Learning a Binding Site One Change at a Time: A Small Helical Binder on a Rieske Domain

The target, a bacterial Rieske domain-containing protein: MTKIKLGPADFAEREMRGYEVGKRNVCIAKIHGRYKGLDDWCNHAGCLLSGGRIEDNMVVCPCHEVGFDMDTGKNETSPGVCDDQPTVSVEVQDGALVVELPDNT
The starting binder, 87 residues long: MEEKIKKWLEENLPELKEKIREVIKEFKEGKLSYFQLHENFNGEFFKLEEKYLRENKPSEEELRIFWKLLFELRKKLWEEVEKIVEQ

A model of the two together, with the target as the first chain:
């Protein structure tokens, strides 16, 4: 696992951004004052989750509206259509977002 | 009807794989970034989805089964693409 600094931790509440990190894309949102991350490529059809919307603690994919819990990646809206979304560990260090990704990113 | 959908996918698989090979070629030639490789790969499945909708006009229940099968196939084929491009 490798820690990667992405950018400033300056999101508004419910703001969501996508980040290209090597071969991966990471979706990060601020929900109830906490930063949460998922793989940005929707596990259903491969649309970017960061192009969608936040409903409570869930990101809703813009293409087929599959919703995933931002803490667990659990497919809340459409179980059986696709697997849960991979989570990405996010923390704030010195005012910056830092994610932990596999070494072969 | 799951068997109908599987047969349709099998009939379209050779052309889909050829399109995927073309995307891989463009990436290896330096014409695509890794993001674009992934994006263009996914695009071939959206084109196939559009074709299915046009040809079959499925009910909502049939469409959900089609999505499941199509995007499970996408996941498997993407894993193969990853192995090819990471060598």
């Amino acid at each position: 696992m490798t820690k990667i600094k992405l950018g400033p931790a300056d999101f508004a509440e419910r703001e969501m951004r996508g980040y290209e990190v090597g071969k991966r894309n990471v979706c990060i949102a601020k929900i109830h004052g906490r930063y949460k991350g998922l793989d940005d490529w929707c596990n259903h059809a491969g649309c970017l989750l960061s192009g969608g919307r936040i409903e409570d603690n869930m990101v809703v994919c813009p293409c087929h509206e599959v919703g995933f819990d931002m803490d667990t990646g659990k497919n809340e809206t459409s179980p059986g259509v696709c697997d849960d979304q991979p989570t990405v560990s996010v923390e704030v260090q010195d005012g910056a977002l830092v994610v932990e990704l596999p070494d072969n990113t | 009807m799951e068997e109908k959908i599987k047969k349709w996918l099998e009939e379209n698989l050779p052309e889909l794989k050829e399109k995927i090979r073309e995307v891989i070629k463009e990436f290896k030639e330096g014409k695509l970034s890794y993001f674009q490789l992934h994006e263009n790969f996914n695009g071939e499945f959206f084109k196939l989805e559009e074709k299915y909708l046009r040809e079959n006009k499925p009910s909502e229940e049939e469409l959900r089964i089609f999505w499941k099968l199509l995007f499970e196939l996408r996941k498997k084929l993407w894993e193969e693409v990853e192995k090819i491009v990471e060598q």

Rieske domains typically hold an iron-sulfur cluster with two cysteines and two histidines. The site lies mostly in loops: Trp41 to Leu48, Cys63 and His64, and Ser78 to Asp83, with Lys23 and the strand residues Glu20 and Asn25 at one side. The binder meets it with its second and third helices. On helix 2, Phe35 sits among Glu20, Asn25, Trp41 and Leu48, while Asn42 hydrogen-bonds to the backbone of Gly46. On helix 3, Trp67 and Phe71 lie against His44 and His64, and Arg74 hydrogen-bonds to the backbone of Asn43 and His44. Everything here, structures and outcomes alike, is computed; nothing has been measured in a laboratory. Each mutant is compared with the baseline, the best design so far.

Problem: Binder residue His38, on helix 2, hydrogen-bonds to target Trp41 and rests against its ring. What happens with H38R, which puts a longer, charged side chain there?

Solution: The mutant scores above the baseline and replaces it. Arg38 keeps its contact with Trp41 but loses the hydrogen bond, so the local contacts alone don't explain the gain. Elsewhere in the model, binder Phe46 reaches His64 and Arg64 reaches Val81, which may contribute.

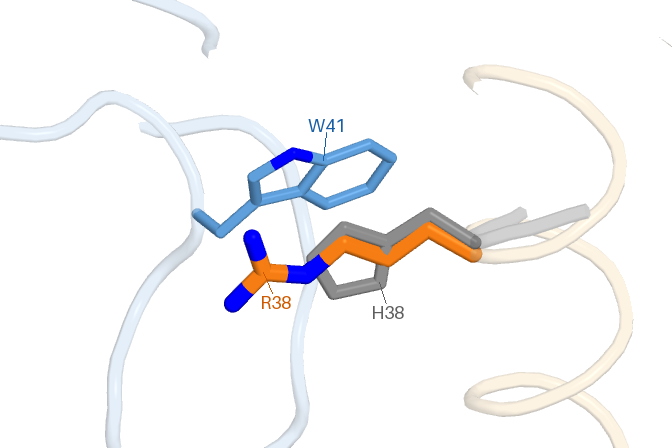
H38R beside target Trp41, with the old side chain in gray, the new one in orange and the target in blue. Here and below, any dashes link polar atoms that lie close in one sampled model; the text goes by what most predictions agree on, which may be fewer bonds.

Problem: Next door, binder Glu39 only grazes Trp41. What does reversing its charge with E39K do?

Solution: It scores below the baseline, which stays as it was. Lys39 touches Trp41 as lightly as Glu39 did, so the direct contact offers no reason. Around it, Phe71 moves onto His44, Ala45 and His64, while Arg64 and Trp67 lose Val81. The net effect is hard to read from these contacts.

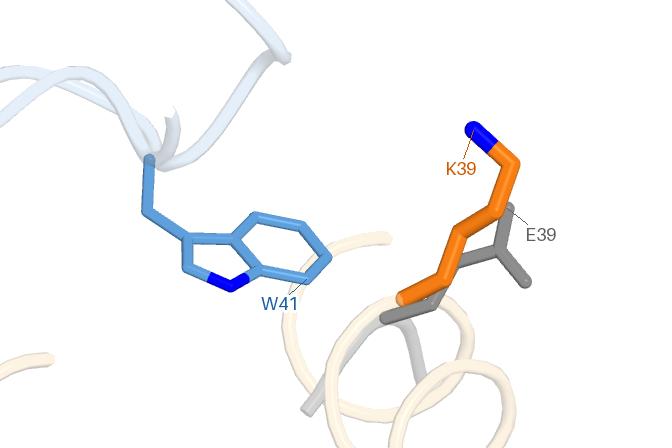
E39K on helix 2, near target Trp41.

Problem: Near the binder's far end, Glu86 on helix 3 comes close to target Lys23, a pairing of opposite charges. Can a greasy side chain serve instead, as in E86I?

Solution: No, by this prediction: the mutant scores below the baseline and is set aside. Ile86 has no steady contact with the target. A likely reason is that isoleucine has no negative charge to offer the lysine, though the contact being lost is a light one.

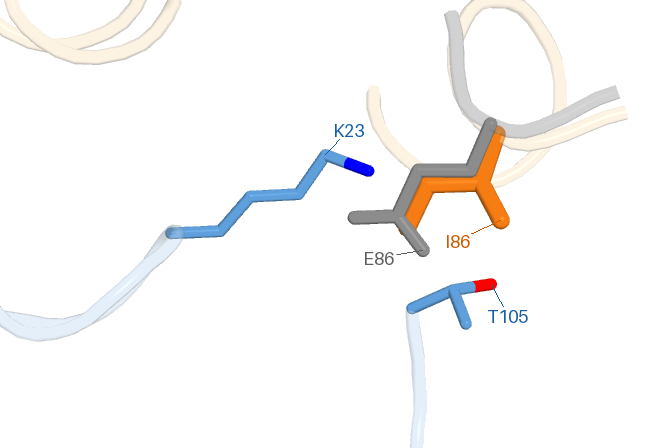
E86I at the end of helix 3, with target Lys23 and Thr105.

Problem: In the baseline, binder Arg64 lies against target Val81. Does a small polar residue do as well there? The change is R64S.

Solution: The score falls below the baseline, so Arg64 stays. Ser64 makes no steady contact, probably because it is too short to reach Val81. Phe71 picks up His44 and Ala45 in this model, but Trp67 also lets go of Val81, and the exchange does not pay.

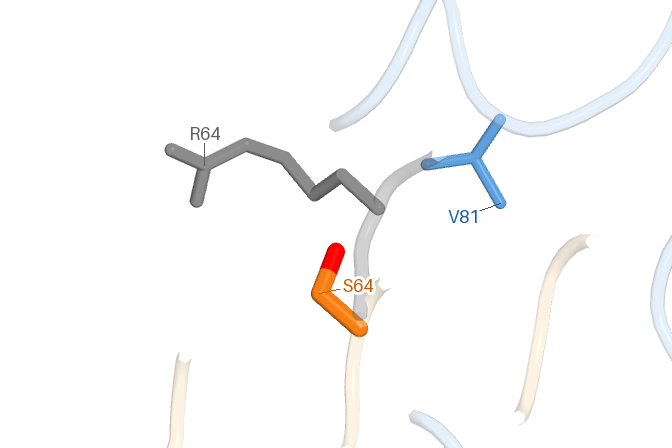
R64S at the start of helix 3, with target Val81.

Problem: Now three changes arrive together: E39K, E61K and F71Y. Position 39 grazes Trp41, position 61 touches nothing on the target, and Phe71 sits against Asn43, Cys82 and Asp83. What does the set do?

Solution: The triple mutant scores above the baseline and becomes the new one. Tyr71 keeps Phe71's contacts, adds His44 and hydrogen-bonds to Asp83; its hydroxyl, which phenylalanine lacks, is a plausible source of help. Lys68 also comes to rest on Val81. Still, the three changes are not separated, so the credit stays shared. E39K scored lower alone in the earlier background, yet here it travels in a winning set.

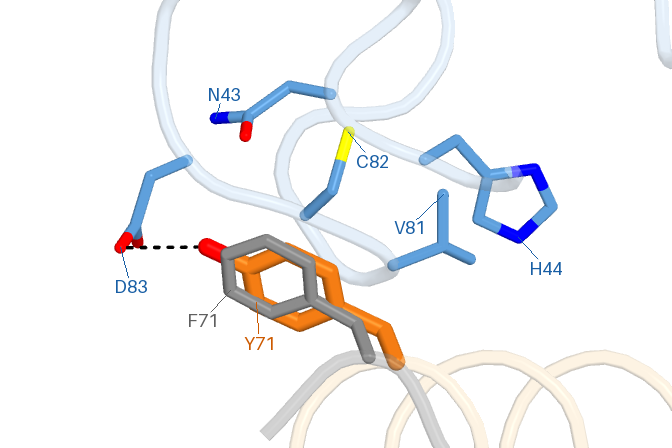
F71Y on helix 3, with target residues Asn43, His44, Val81, Cys82 and Asp83.

Problem: Binder Phe35 fills the space between Glu20, Asn25, Trp41 and Leu48. How much of that ring is needed? F35V trims it to a small, branched side chain.

Solution: The trimmed mutant scores below the baseline, and Phe35 is kept. Val35 still meets Glu20 and Trp41 but loses Asn25 and Leu48. The smaller side chain probably leaves part of the site uncovered, even though Lys39 now leans on Trp41.

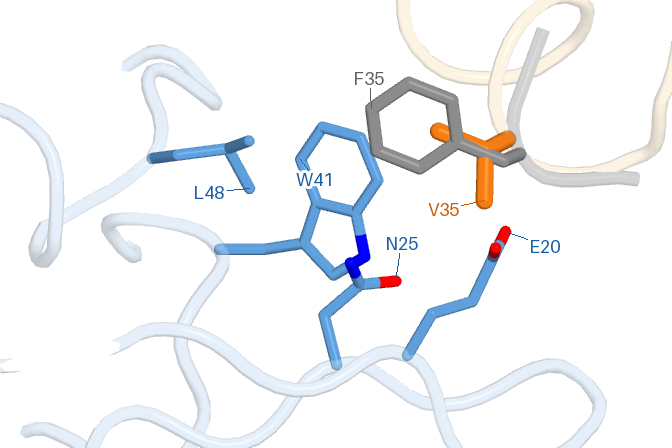
F35V on helix 2, among target residues Glu20, Asn25, Trp41 and Leu48.

Problem: Another triple: F35Y adds a hydroxyl to that ring, N42F replaces the asparagine that hydrogen-bonds to Gly46's backbone, and R64L swaps arginine for leucine near Ser78 and Val81. Do more aromatic and greasy surfaces help?

Solution: This mutant scores far below the baseline, which is unchanged. Phe42 gains contact with Trp41 and Ala45 but gives up the hydrogen bond to Gly46, a bond its side chain cannot make. Tyr35 loses Leu48, and Leu64 keeps only a light touch on Val81. Any of the three could be to blame; the mutant cannot say which.

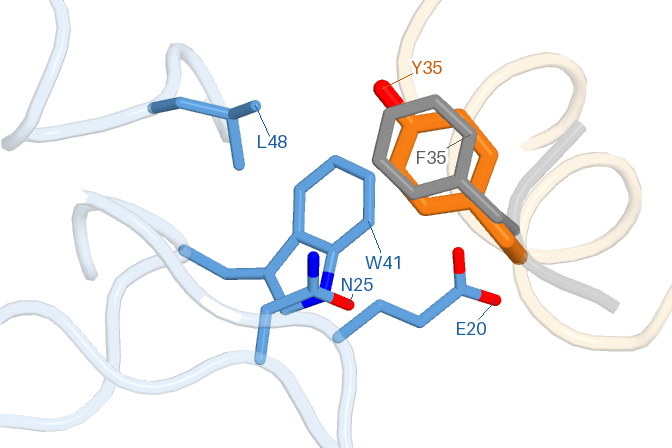
F35Y on helix 2, with target residues Glu20, Asn25, Trp41 and Leu48.

Problem: Lys68 of the binder rests on Val81, with the acidic Asp83 nearby. Both lysine and arginine are positively charged, so does K68R matter?

Solution: It does: the mutant scores above the baseline and takes its place. Arg68 keeps Val81 and forms a salt bridge with Asp83 that Lys68 did not show. That added pairing of opposite charges is the likeliest reason for the predicted gain.

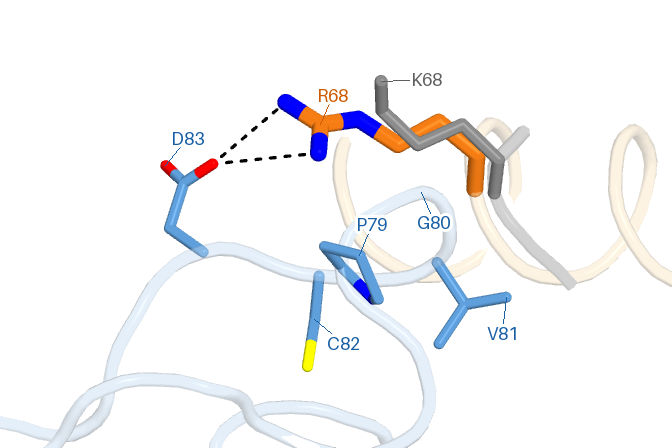
K68R on helix 3, facing target residues Pro79, Gly80, Val81, Cys82 and Asp83.

Problem: Three changes again: Y34I beside Lys23, F35Y in the Trp41 pocket, and R74N, where an arginine hydrogen-bonds to the backbone of Asn43 and His44. Which contacts survive?

Solution: The mutant lands far below the baseline and is dropped. Ile34 still meets Lys23, and Tyr35 keeps all four of Phe35's partners. Asn74, however, makes no steady contact, perhaps because it is shorter than arginine, and Tyr71 loses its bond to Asp83's backbone. The loss at position 74 is the most visible, but the three changes were never tried apart.

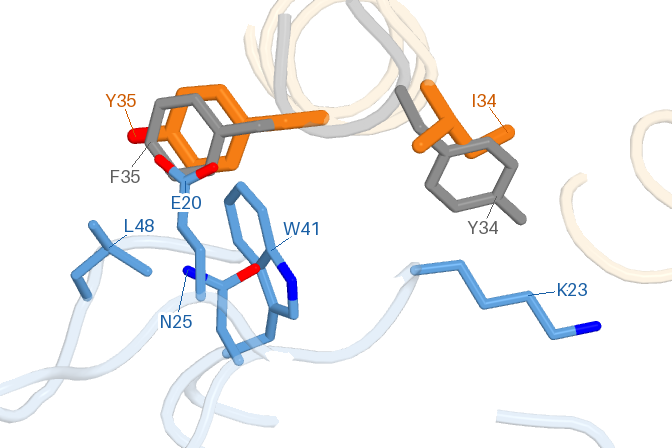
Y34I and F35Y on helix 2, with target residues Glu20, Lys23, Asn25, Trp41 and Leu48.

Problem: Trp67 spans His44, His64 and Val81. Would a smaller greasy residue do the same work? The change is W67L.

Solution: Not in this model; the mutant scores below the baseline, and the tryptophan stays. Leu67 holds His44 and Val81 but loses His64, and Tyr71 again gives up its bond to Asp83's backbone. Leucine is smaller and has no aromatic ring, so it probably covers less of this histidine-rich patch.

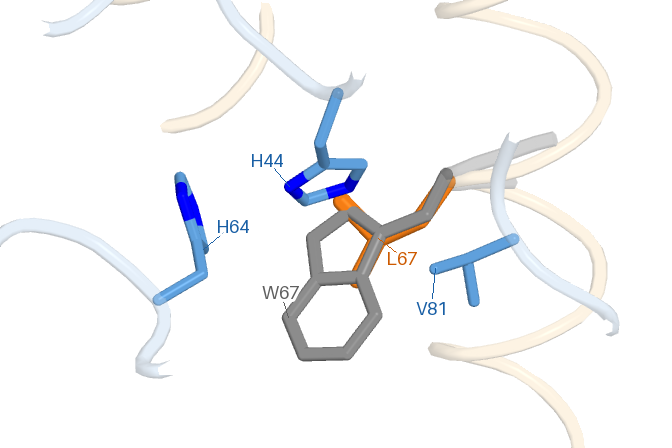
W67L on helix 3, with target residues His44, His64 and Val81.

Problem: Phe46 touches Ala45, Cys47, Cys63 and His64. What if it becomes a flexible, unringed side chain, through F46M?

Solution: The mutant scores level with the baseline, which is retained. Met46 keeps only Cys47, so the modelled contacts would suggest a loss that the score does not show. One possibility is that a greasy side chain of fair size is enough here.

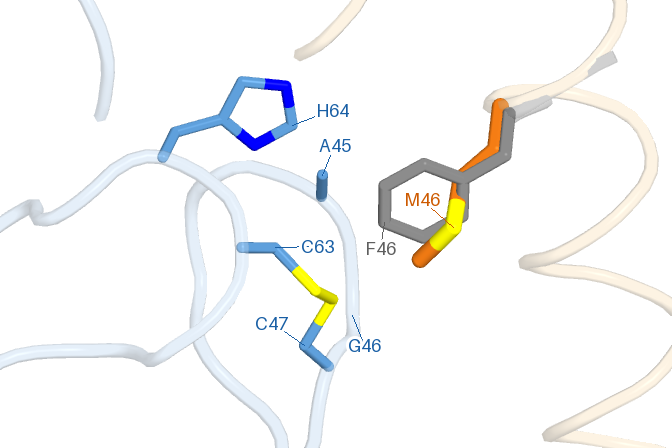
F46M on helix 2, with target residues Ala45, Gly46, Cys47, Cys63 and His64.

Problem: Back to position 35, where target Glu20 offers a negative charge. Could a positive side chain exploit it? The change is F35R.

Solution: The score drops far below the baseline, and Phe35 remains. Arg35 does form a salt bridge with Glu20 and still touches Trp41, but Asn25 and Leu48 are lost, as is Tyr71's bond to Asp83's backbone. The new charge pairing apparently does not repay the lost greasy ring.

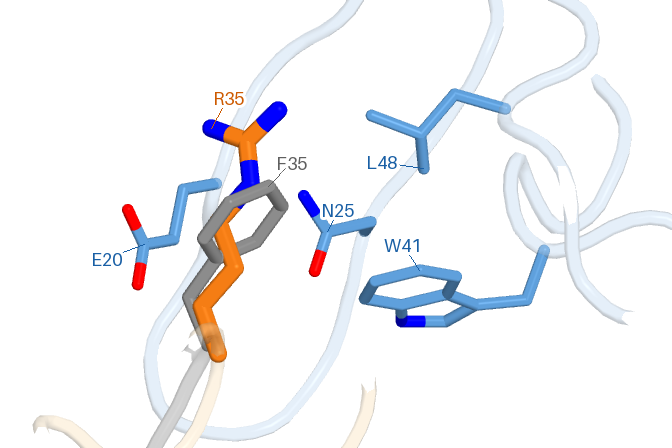
F35R on helix 2, among target residues Glu20, Asn25, Trp41 and Leu48.

Problem: Trp8 sits on helix 1, away from the target. Does W8F, one aromatic ring for a smaller one, register at all?

Solution: It scores about the same as the baseline, which stands. Neither side chain has a steady target contact, which fits the flat result.

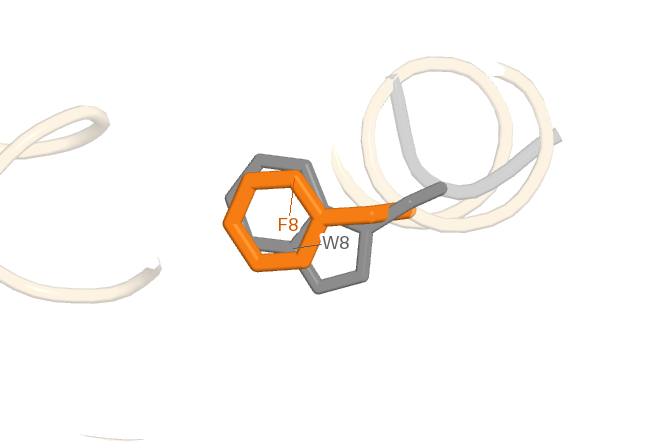
W8F on helix 1, with no target residue close enough to be drawn.

Problem: Glu44 is on helix 2 but has no steady contact with the target. What does the switch from charged to greasy, E44I, do?

Solution: Nothing notable: the score matches the baseline, and Glu44 is kept. Ile44 finds no steady target contact either, so the interface has little reason to respond.

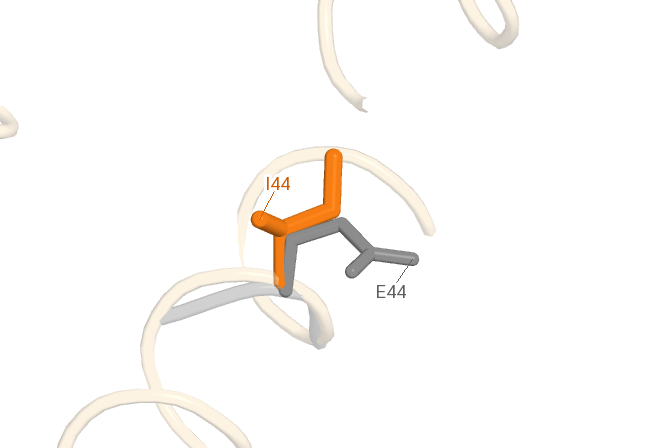
E44I on helix 2, with no target residue close enough to be drawn.

Problem: On helix 1, E26D shortens an acidic side chain without altering its charge. Does the prediction notice?

Solution: Hardly; mutant and baseline come out even, and the baseline carries on. Position 26 has no steady target contact before or after.

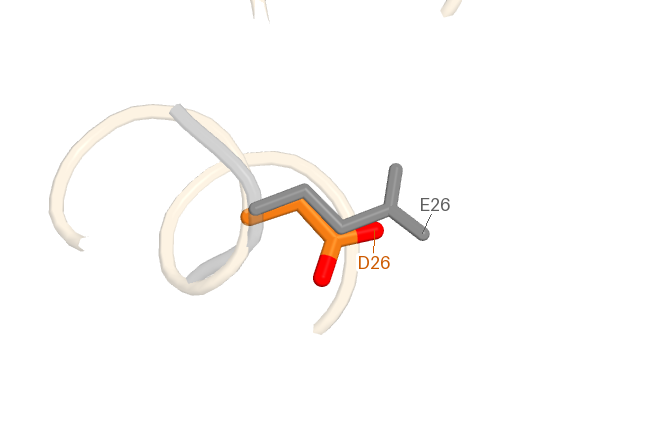
E26D on helix 1, with no target residue close enough to be drawn.

Problem: A last triple: F46D puts a charge where a ring met Ala45, Cys47, Cys63 and His64; R64H shortens the arginine at Val81; W67M removes the tryptophan's rings. What becomes of the interface?

Solution: The mutant scores far below the baseline, which is left in place. Asp46 only brushes Ala45, and Met67 keeps His44 alone. His64 of the binder holds Val81 and adds Gly80. Glu49 loses its contact with the target's His64, and Tyr71 its bond to Asp83's backbone. Losing greasy surface at 46 and 67 together may explain much of this, but the shares are unknown.

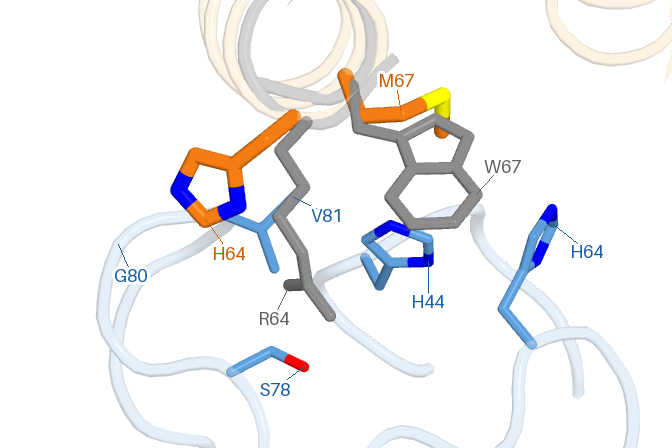
R64H and W67M on helix 3, with target residues His44, His64, Ser78, Gly80 and Val81.

The overall best is therefore the baseline set by K68R, which carries H38R, E39K, E61K, F71Y and K68R. It scores far above the starting design, and its interface is predicted with confidence.

The final binder: MEEKIKKWLEENLPELKEKIREVIKEFKEGKLSYFQLRKNFNGEFFKLEEKYLRENKPSEKELRIFWRLLYELRKKLWEEVEKIVEQ

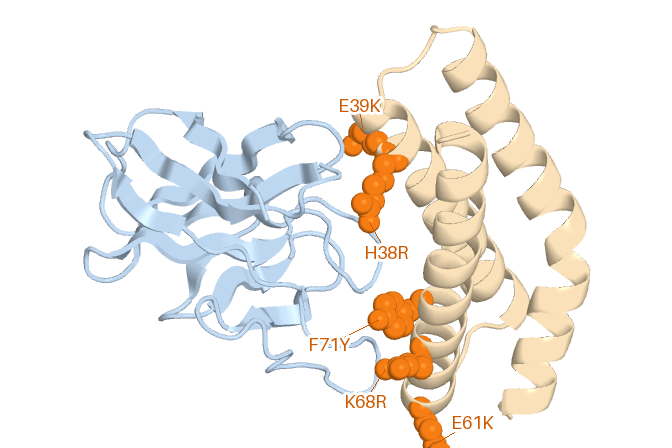
The whole final complex, target in pale blue and binder in pale orange, with the side chains that differ from the start as orange spheres.

What, then, does this target want from a binder? The predictions favor a large greasy ring at position 35, against Glu20, Asn25, Trp41 and Leu48: valine scores lower and arginine much lower, while tyrosine appeared only in mixed sets that fell. They favor tryptophan at 67, over His44, His64 and Val81. At 46, phenylalanine and methionine score alike; aspartate appeared only in a losing set, so a charge there is a risk rather than a proven fault.

Around Val81 and Asp83, the predictions favor arginine at 68 and at 64, with Tyr71 a promising partner whose own share is untested. Arginine at 38 is preferred to histidine beside Trp41, and a negative charge at 86 suits Lys23. Asn42 and Arg74, which hydrogen-bond to the loop backbone, are best kept, though each was replaced only in company. Positions 8, 26 and 44, off the interface, tolerated the single changes tried. Above all, avoid trading broad contact for one new charge pair, or shortening a side chain that has to reach.